# A nanobody against riboflavin kinase/FMN adenylyltransferase

A leucine on a strand of the target offers a binder both a hydrophobic side chain to lean on and a backbone to hydrogen-bond with. The target is the bifunctional riboflavin kinase/FMN adenylyltransferase of Amycolatopsis, possibly just one domain of it, and the binder is a nanobody.

Target sequence: MVEILGSVTGAVVHGDGRGKDLGFPTANIGFDGSAPIPADGVYAGHVRILALAGPDDRREFPEPLPALVSVGSNVTFDGTHRTVEAYLLDFDQDLYGCVAEVTVELFLRGQVKFASVAELIEQMRRDEDRGREFFASRR

Starting nanobody: QVQLQESGGGLVQPGGSLRLSCAASGFTSSIKVMRWYRQAPGEEREFVAFIIIKNGNTNYADSVKGRFTISRDNGKNTLYLQMNSLKPEDTAVYFCVADRGNKPGSWGQGTQVTVSS

Structure prediction before any mutation:
């Protein structure tokens, strides 16, 4: 039995492009500031499509999509901006404009600063390996 | 299947208000998200607002934020759009949409809103 640690729901929006530049494209979830969101960290979880992008979108997504979910914070002059980014495993379709629910189900690690891009990429590969192990154990 | 019926459209002066309603019937327990879209003559359909049934979270297009409020009556399967401070550019046919998540949403027939001086 898998316990849901938290969830966030919102439109899939464009992100800052950092994950895509590093080979880990993400679906970024836009949400209002009043919704509860999980603590910062990287998780294994799922993305469930609640609404398609627009009137001409004819796709079907009957199953939740396995994902690595990064919950983060950016500090600005105006305060802290929270982010939720989902990297969908084995998935290459554009979800921009859909409404999605992201669930976090296994905490993998806290957010860390990396000394180099190479260290970041290596950590993301380890996160992916752990996520795949988690998803496989549920079969 | 879900059936949707919009109402409440009409002619209103700039600065005025209207409240649109959308009655949902049929297999409404499967609805995950309800939305409003609009379409002006010669233009593509434009997102206006959505509300998520499970938790009540809402989202708005920038062009209507602060002026429009989406809401629903939990006991009646009715979606509302309160439109305040209406402008001529809000003139459009407004559509109610019910989304069941894993497939294309159900669309109503639309209700005309006209904002003119």
């Amino acid at each position: 039995m898998v316990e849901i640690l938290g969830s966030v729901t919102g439109a899939v929006v464009h992100g800052d492009g950092r994950g895509k530049d590093l080979g880990f494209p993400t679906a970024n979830i836009g949400f209002d500031g009043s919704a509860p969101i999980p603590a910062d960290g990287v998780y294994a979880g799922h993305v469930r499509i609640l609404a398609l992008a627009g009137p001409d979108d004819r796709r079907e997504f009957p199953e939740p999509l396995p994902a690595l979910v990064s919950v983060g914070s950016n500090v600005t002059f105006d305060g802290t901006h929270r982010t939720v980014e989902a990297y969908l495993l084995d998935f290459d379709q554009d979800l921009y404009g859909c409404v999605a629910e992201v669930t976090v189900e296994l905490f993998l690690r806290g957010q860390v600063k990396f000394a180099s891009v190479a260290e970041l990429i290596e950590q993301m590969r380890r996160d992916e390996d752990r996520g795949r192990e988690f998803f496989a154990s549920r079969r | 299947q879900v059936q949707l019926q919009e109402s409440g459209g009409g002619l209103v002066q700039p600065g005025g208000s209207l409240r649109l309603s959308c009655a949902a019937s049929g297999f409404t327990s499967s609805i995950k998200v309800m939305r409003w879209y609009r379409q002006a003559p010669g233009e593509e359909r434009e997102f206006v607002a959505f509300i998520i049934i499970k938790n009540g979270n809402t989202n708005y297009a920038d062009s209507v934020k602060g002026r429009f409020t989406i809401s629903r009556d939990n006991g009646k399967n009715t979606l509302y759009l309160q439109m305040n401070s209406l402008k001529p550019e809000d003139t459009a046919v407004y559509f109610c949409v019910a989304d069941r998540g894993n497939k294309p949403g159900s669309w109503g027939q639309g209700t005309q809103v006209t904002v003119s001086s």

All structures and binding changes here are computed by a model, and none is measured. Numbering runs sequentially along each chain, with no antibody scheme, and residues belong to the nanobody unless marked as the target's. Each candidate is compared with the parent sequence, the best design so far.

## CDR1 and CDR2 on the target's strands

The first candidate pairs V33L in CDR1 with N55E in CDR2. V33 rests on that leucine, target L50, and on target A51, while N55 only grazes target T9. The pair is predicted to bind worse.

L33 reaches target L50 and V99 but leaves target A51, and neighbouring contacts shift, with K32 coming off target L50 and I52 off target V99. E55 sits near the like charge of target E101. Either crowding or repulsion could be responsible.

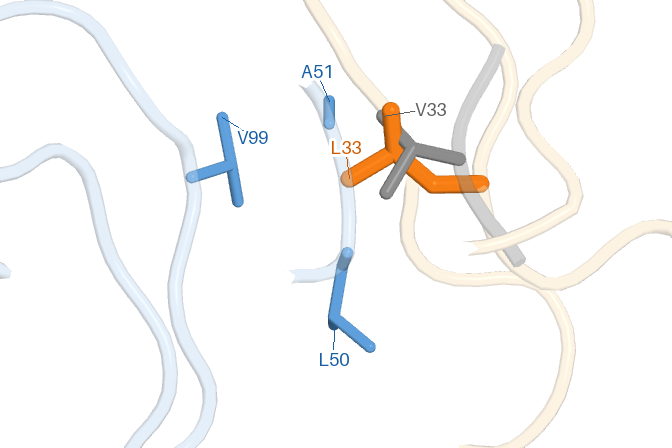
V33L beside target L50, A51 and V99, with the old side chain gray, the new one orange and target residues blue. Dashes in these pictures mark polar contacts in a single prediction; some don't hold up in repeat predictions, and the text doesn't count them.

The swap I52R changes a CDR2 isoleucine that lies against target T9 and V99. This candidate is predicted to bind worse, and the model cannot place it reliably. A long, charged side chain plausibly fits this compact patch less well than isoleucine does.

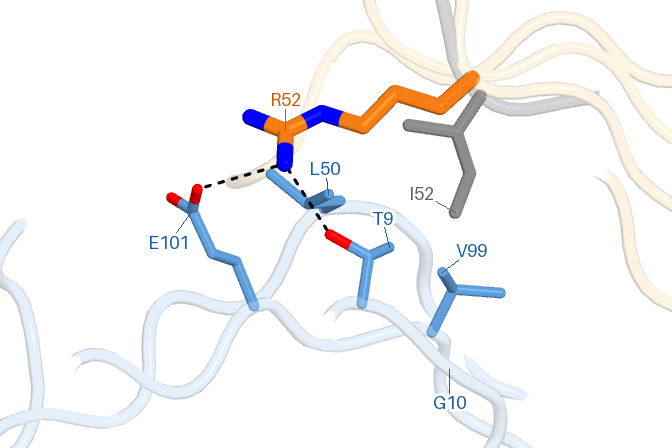
I52R with target T9, G10, L50, V99 and E101.

Also in CDR2, F50N replaces a ring that covers target A11 and V99. Predicted binding is far worse. There is no trustworthy complex to inspect, but asparagine may be too short to fill the space while bringing a polar group close to the nanobody's own sheet.

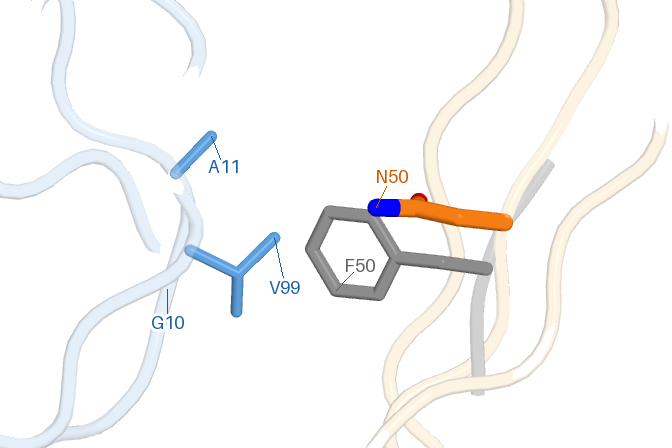
F50N near target G10, A11 and V99.

K32R exchanges one positive side chain for another in CDR1, where the lysine leans on target L50. The prediction is essentially unchanged, and the parent sequence stays. R32 keeps that contact, with its charge near target R48. The carbon stem common to lysine and arginine probably does the packing.

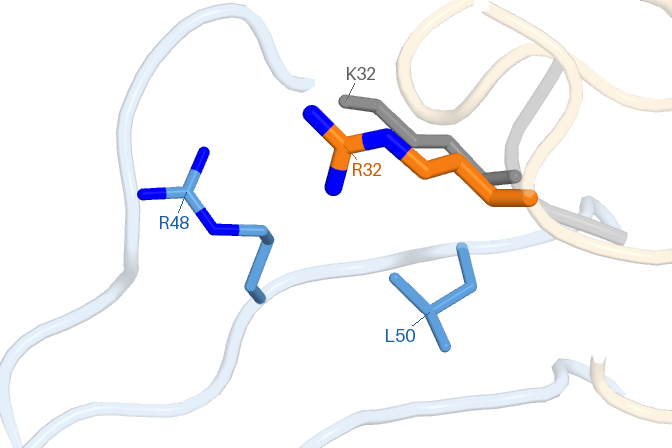
K32R next to target R48 and L50.

## The target's backbone and neighbouring loops

D99N and G101P come together in CDR3. D99 touches target A51, and G101 forms a backbone hydrogen bond with target L50. The candidate is predicted to bind worse.

N99 still meets target A51, but P101 only brushes target I49 and L50. Further along, N102 loses its backbone bond to target F61, K103 leaves target E60, and P104 leaves target L52. Proline has no amide hydrogen and restricts the backbone, making it the likelier cause, though the swaps are not separated.

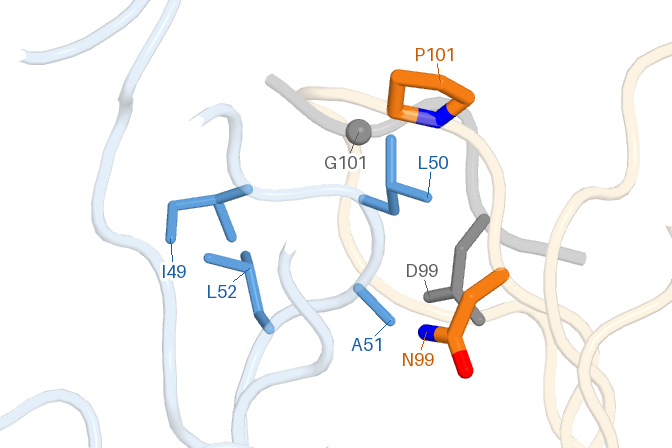
G101P and D99N along target I49, L50, A51 and L52.

R35Y alters the CDR1 arginine that hydrogen-bonds to the backbone of target L52. The model expects far worse binding and finds no dependable arrangement of the complex. Arginine's flexible reach and hydrogen-bond donors suit backbone carbonyls, and a rigid tyrosine probably cannot take over that role.

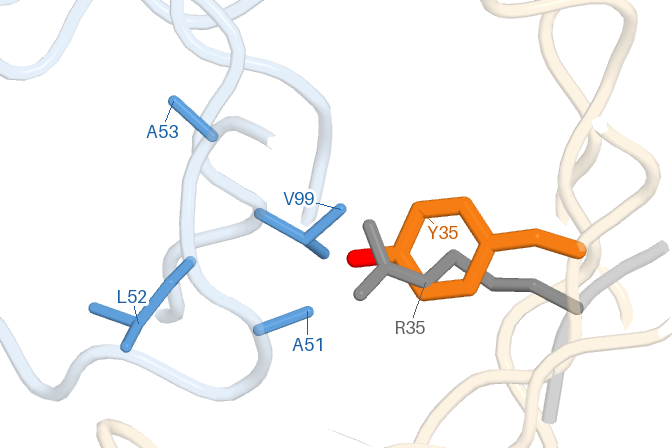
R35Y with target A51, L52, A53 and V99.

The next candidate combines I52F in CDR2 with N102F in CDR3. I52 contacts target T9 and V99, and N102 pairs its backbone with that of target F61. Together the swaps are predicted to bind far worse. The binding geometry is uncertain, so this candidate alone cannot show whether one ring or both fit poorly.

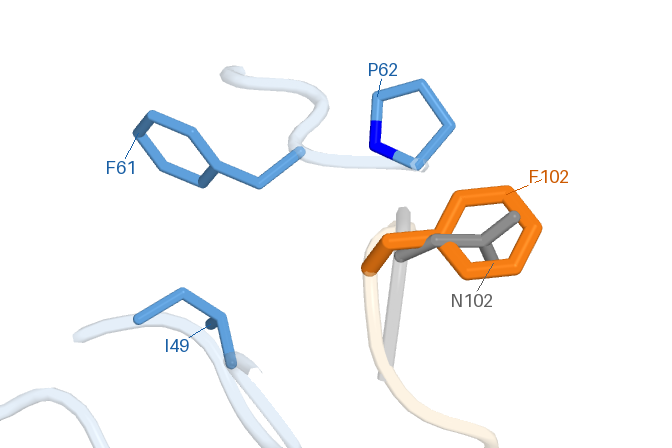
N102F near target I49, F61 and P62.

N102F appears again, now with D99Y. In the parent sequence, still the starting design, D99 sits on target A51 and N102 bonds to the backbone of target F61. This combination is predicted to bind better, and both swaps are carried forward.

F102 keeps the backbone bond and lays its ring against target F61 and P62. Y99 stays on target A51, and R35 gains a hydrogen bond to the backbone of target G97. Phenylalanine and proline are good partners for an aromatic ring, which may explain the gain, although neither swap is isolated. The result also points to I52F as the likely problem in the previous candidate.

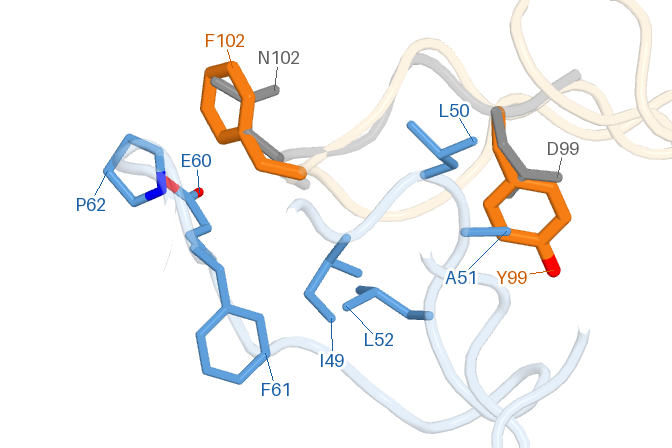
N102F and D99Y among target residues including A51, L52, F61 and P62.

## Around target L50

K32Y and G101H change residues that both meet target L50, the lysine by packing and the glycine through its backbone. Against the new parent sequence, the candidate is predicted to bind far worse. No reliable placement emerges. Added bulk may keep the nanobody off the strand, but either ring could be at fault.

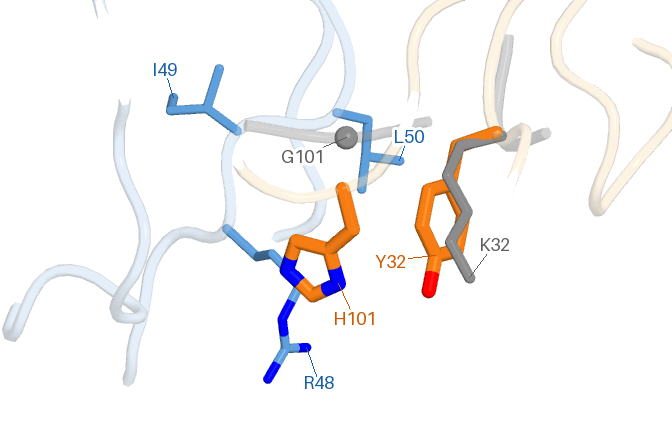
G101H and K32Y beside target R48, I49 and L50.

G101S and K103R are both in CDR3, where G101 bonds to the backbone of target L50 and K103 now only skims target L52 and E60. Binding comes out far worse in the model.

S101 retains the backbone bond, and R103 lightly touches target L52. P104 loses its contact with that leucine, while framework E44 comes near the like charge of target D56. These changes suggest a shifted fit but do not fully explain so large a drop.

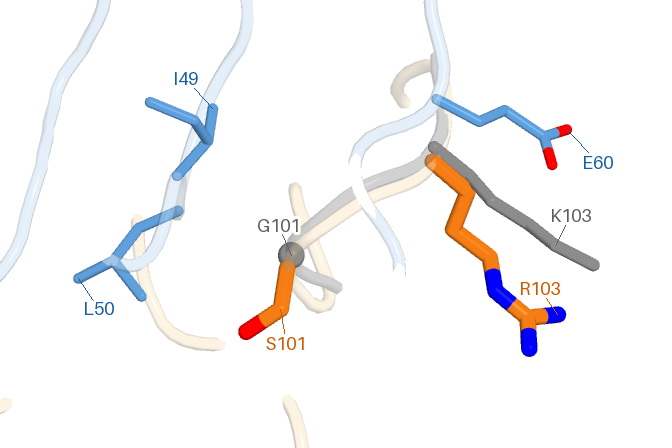
G101S and K103R with target I49, L50 and E60.

G101R changes only the glycine paired with the backbone of target L50. It is predicted to bind far worse, with no convincing bound structure. Here the loss belongs to position 101 alone. Tight space, or a backbone shape that favors glycine, would also fit the candidates carrying proline, histidine and serine.

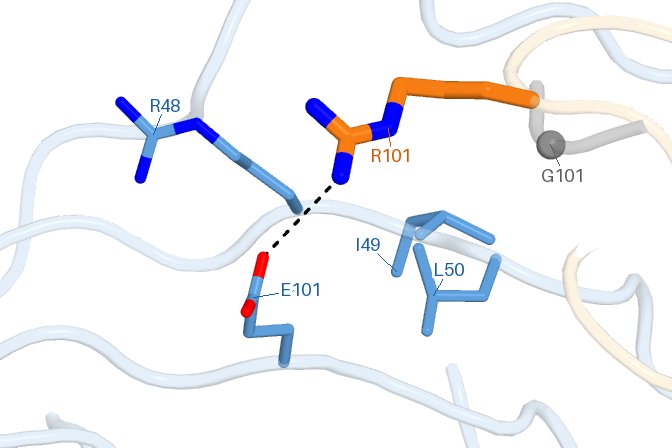
G101R near target R48, I49, L50 and E101.

## The CDR2 side of the interface

K54G removes a lysine that forms a salt bridge with target E101, and N57Q lengthens a residue in faint contact with target T9. The pair is predicted to bind better and joins the parent sequence.

G54 has no lasting contact with the target, while Q57 lightly touches target T9, G10, A11, G30, F31 and D32. Glycine may relax the CDR2 turn, or glutamine's reach may help. Either way, the salt bridge appears dispensable in this setting.

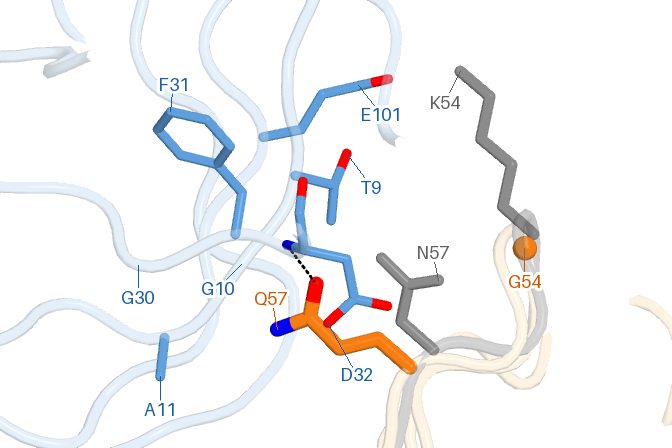
N57Q and K54G with target residues including T9, F31, D32 and E101.

I52T adds a hydroxyl in CDR2, and Y99F removes one in CDR3. I52 now rests on target T9, G10 and V99, and Y99 on target A51. The prediction is far worse binding, and the complex is too uncertain to read. A need for isoleucine's shape and hydrophobicity would agree with the arginine and phenylalanine results at position 52, but Y99F may contribute too.

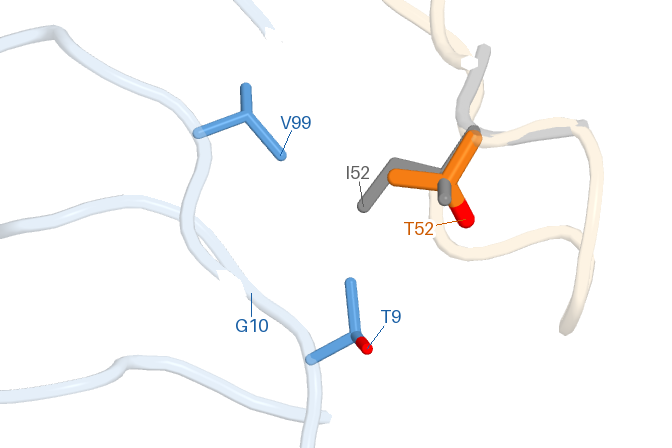
I52T facing target T9, G10 and V99.

F50Q puts glutamine in place of the ring lying on target A11 and V99. This candidate is predicted to bind better and becomes the parent sequence.

Q50 only grazes those residues, and R35 loses a hydrogen bond it had made to the backbone of target A53, so the contacts do not explain the gain. The ring is evidently not required. Glutamine's extra length may distinguish it from asparagine, but the two were also tried in different parent sequences.

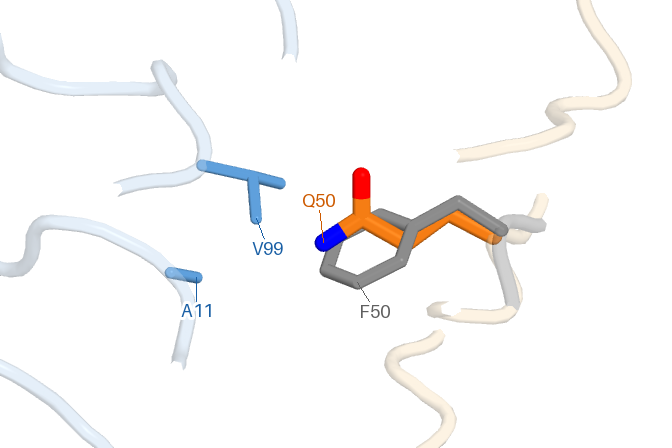
F50Q beside target A11 and V99.

## CDR3 and CDR1

F102Y and G105P both lie in CDR3. F102 sits against target E60, F61 and P62 and has backbone bonds to target I49 and F61, while G105 makes no consistent target contact. The model predicts better binding, and both swaps are kept.

Y102 preserves the packing without the backbone bonds, P105 has no stable contact either, and P104 comes away from target L52 and R58. Nothing in these contacts accounts for the improvement. Proline might stiffen the loop usefully, or tyrosine might suit a partly exposed position.

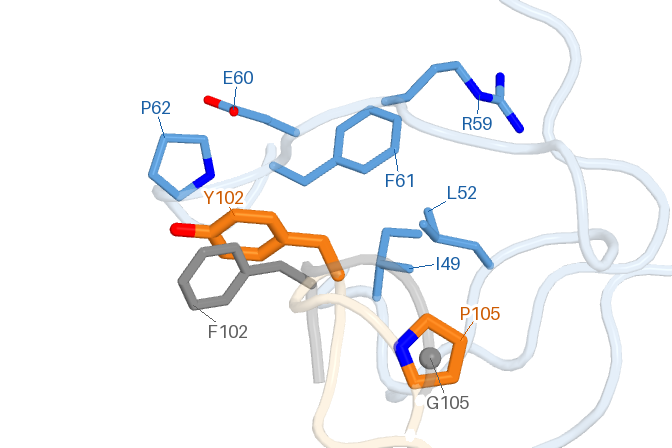
F102Y and G105P with target residues including L52, E60, F61 and P62.

K32I places a branched hydrophobic side chain where the CDR1 lysine leans on target L50. It is predicted to bind worse and is dropped. I32 still touches the leucine, but V33 no longer does. Branching near the backbone may disturb that neighbour in a way that slender lysine and arginine do not.

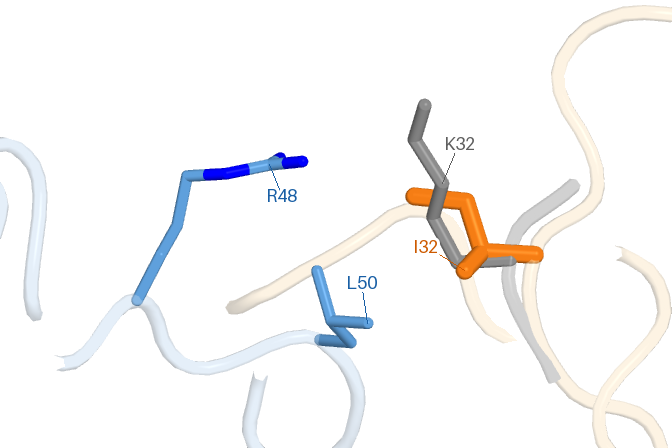
K32I next to target R48 and L50.

## The interface as a whole

The best design carries F50Q, K54G, N57Q, D99Y, N102Y and G105P. It is predicted to bind far better than the start, with a confidently modelled interface.

Final nanobody: QVQLQESGGGLVQPGGSLRLSCAASGFTSSIKVMRWYRQAPGEEREFVAQIIIGNGQTNYADSVKGRFTISRDNGKNTLYLQMNSLKPEDTAVYFCVAYRGYKPPSWGQGTQVTVSS

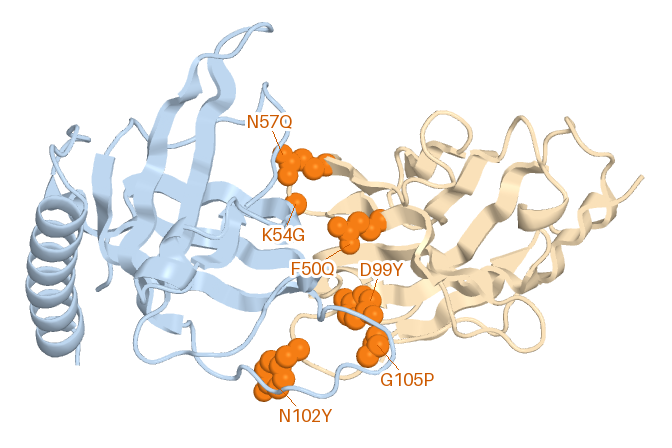
The final complex, with the target pale blue, the nanobody pale orange and side chains that differ from the start as orange spheres.

The predictions favor a close fit around target L50 and A51. Glycine at 101 pairs with the backbone, a compact valine at 33 and a long lysine or arginine at 32 pack against the leucine, and Y99 covers target A51 and L52. Arginine at 35 hydrogen-bonds to the backbone of target L52 and G97, while isoleucine at 52 suits target T9, G10 and V99.

Around that core, the favored designs place an aromatic ring at 102 against target E60, F61 and P62. In the final model, Q57 lies on target F31 and D32 and bonds to the latter's backbone, and N55 bonds to the backbone of target T9. Framework Y37, R45 and W107 surround target P55, with R45 also forming a salt bridge to target D56. Glutamine is preferred at 50 in the later background, and G54 and P105 accompany predicted gains without steady contacts of their own.

The predictions argue against replacing G101 or I52, and against tyrosine at 35, asparagine at 50 or isoleucine at 32. With less certainty, they also discourage extra bulk at 33 and a negative charge near target E101.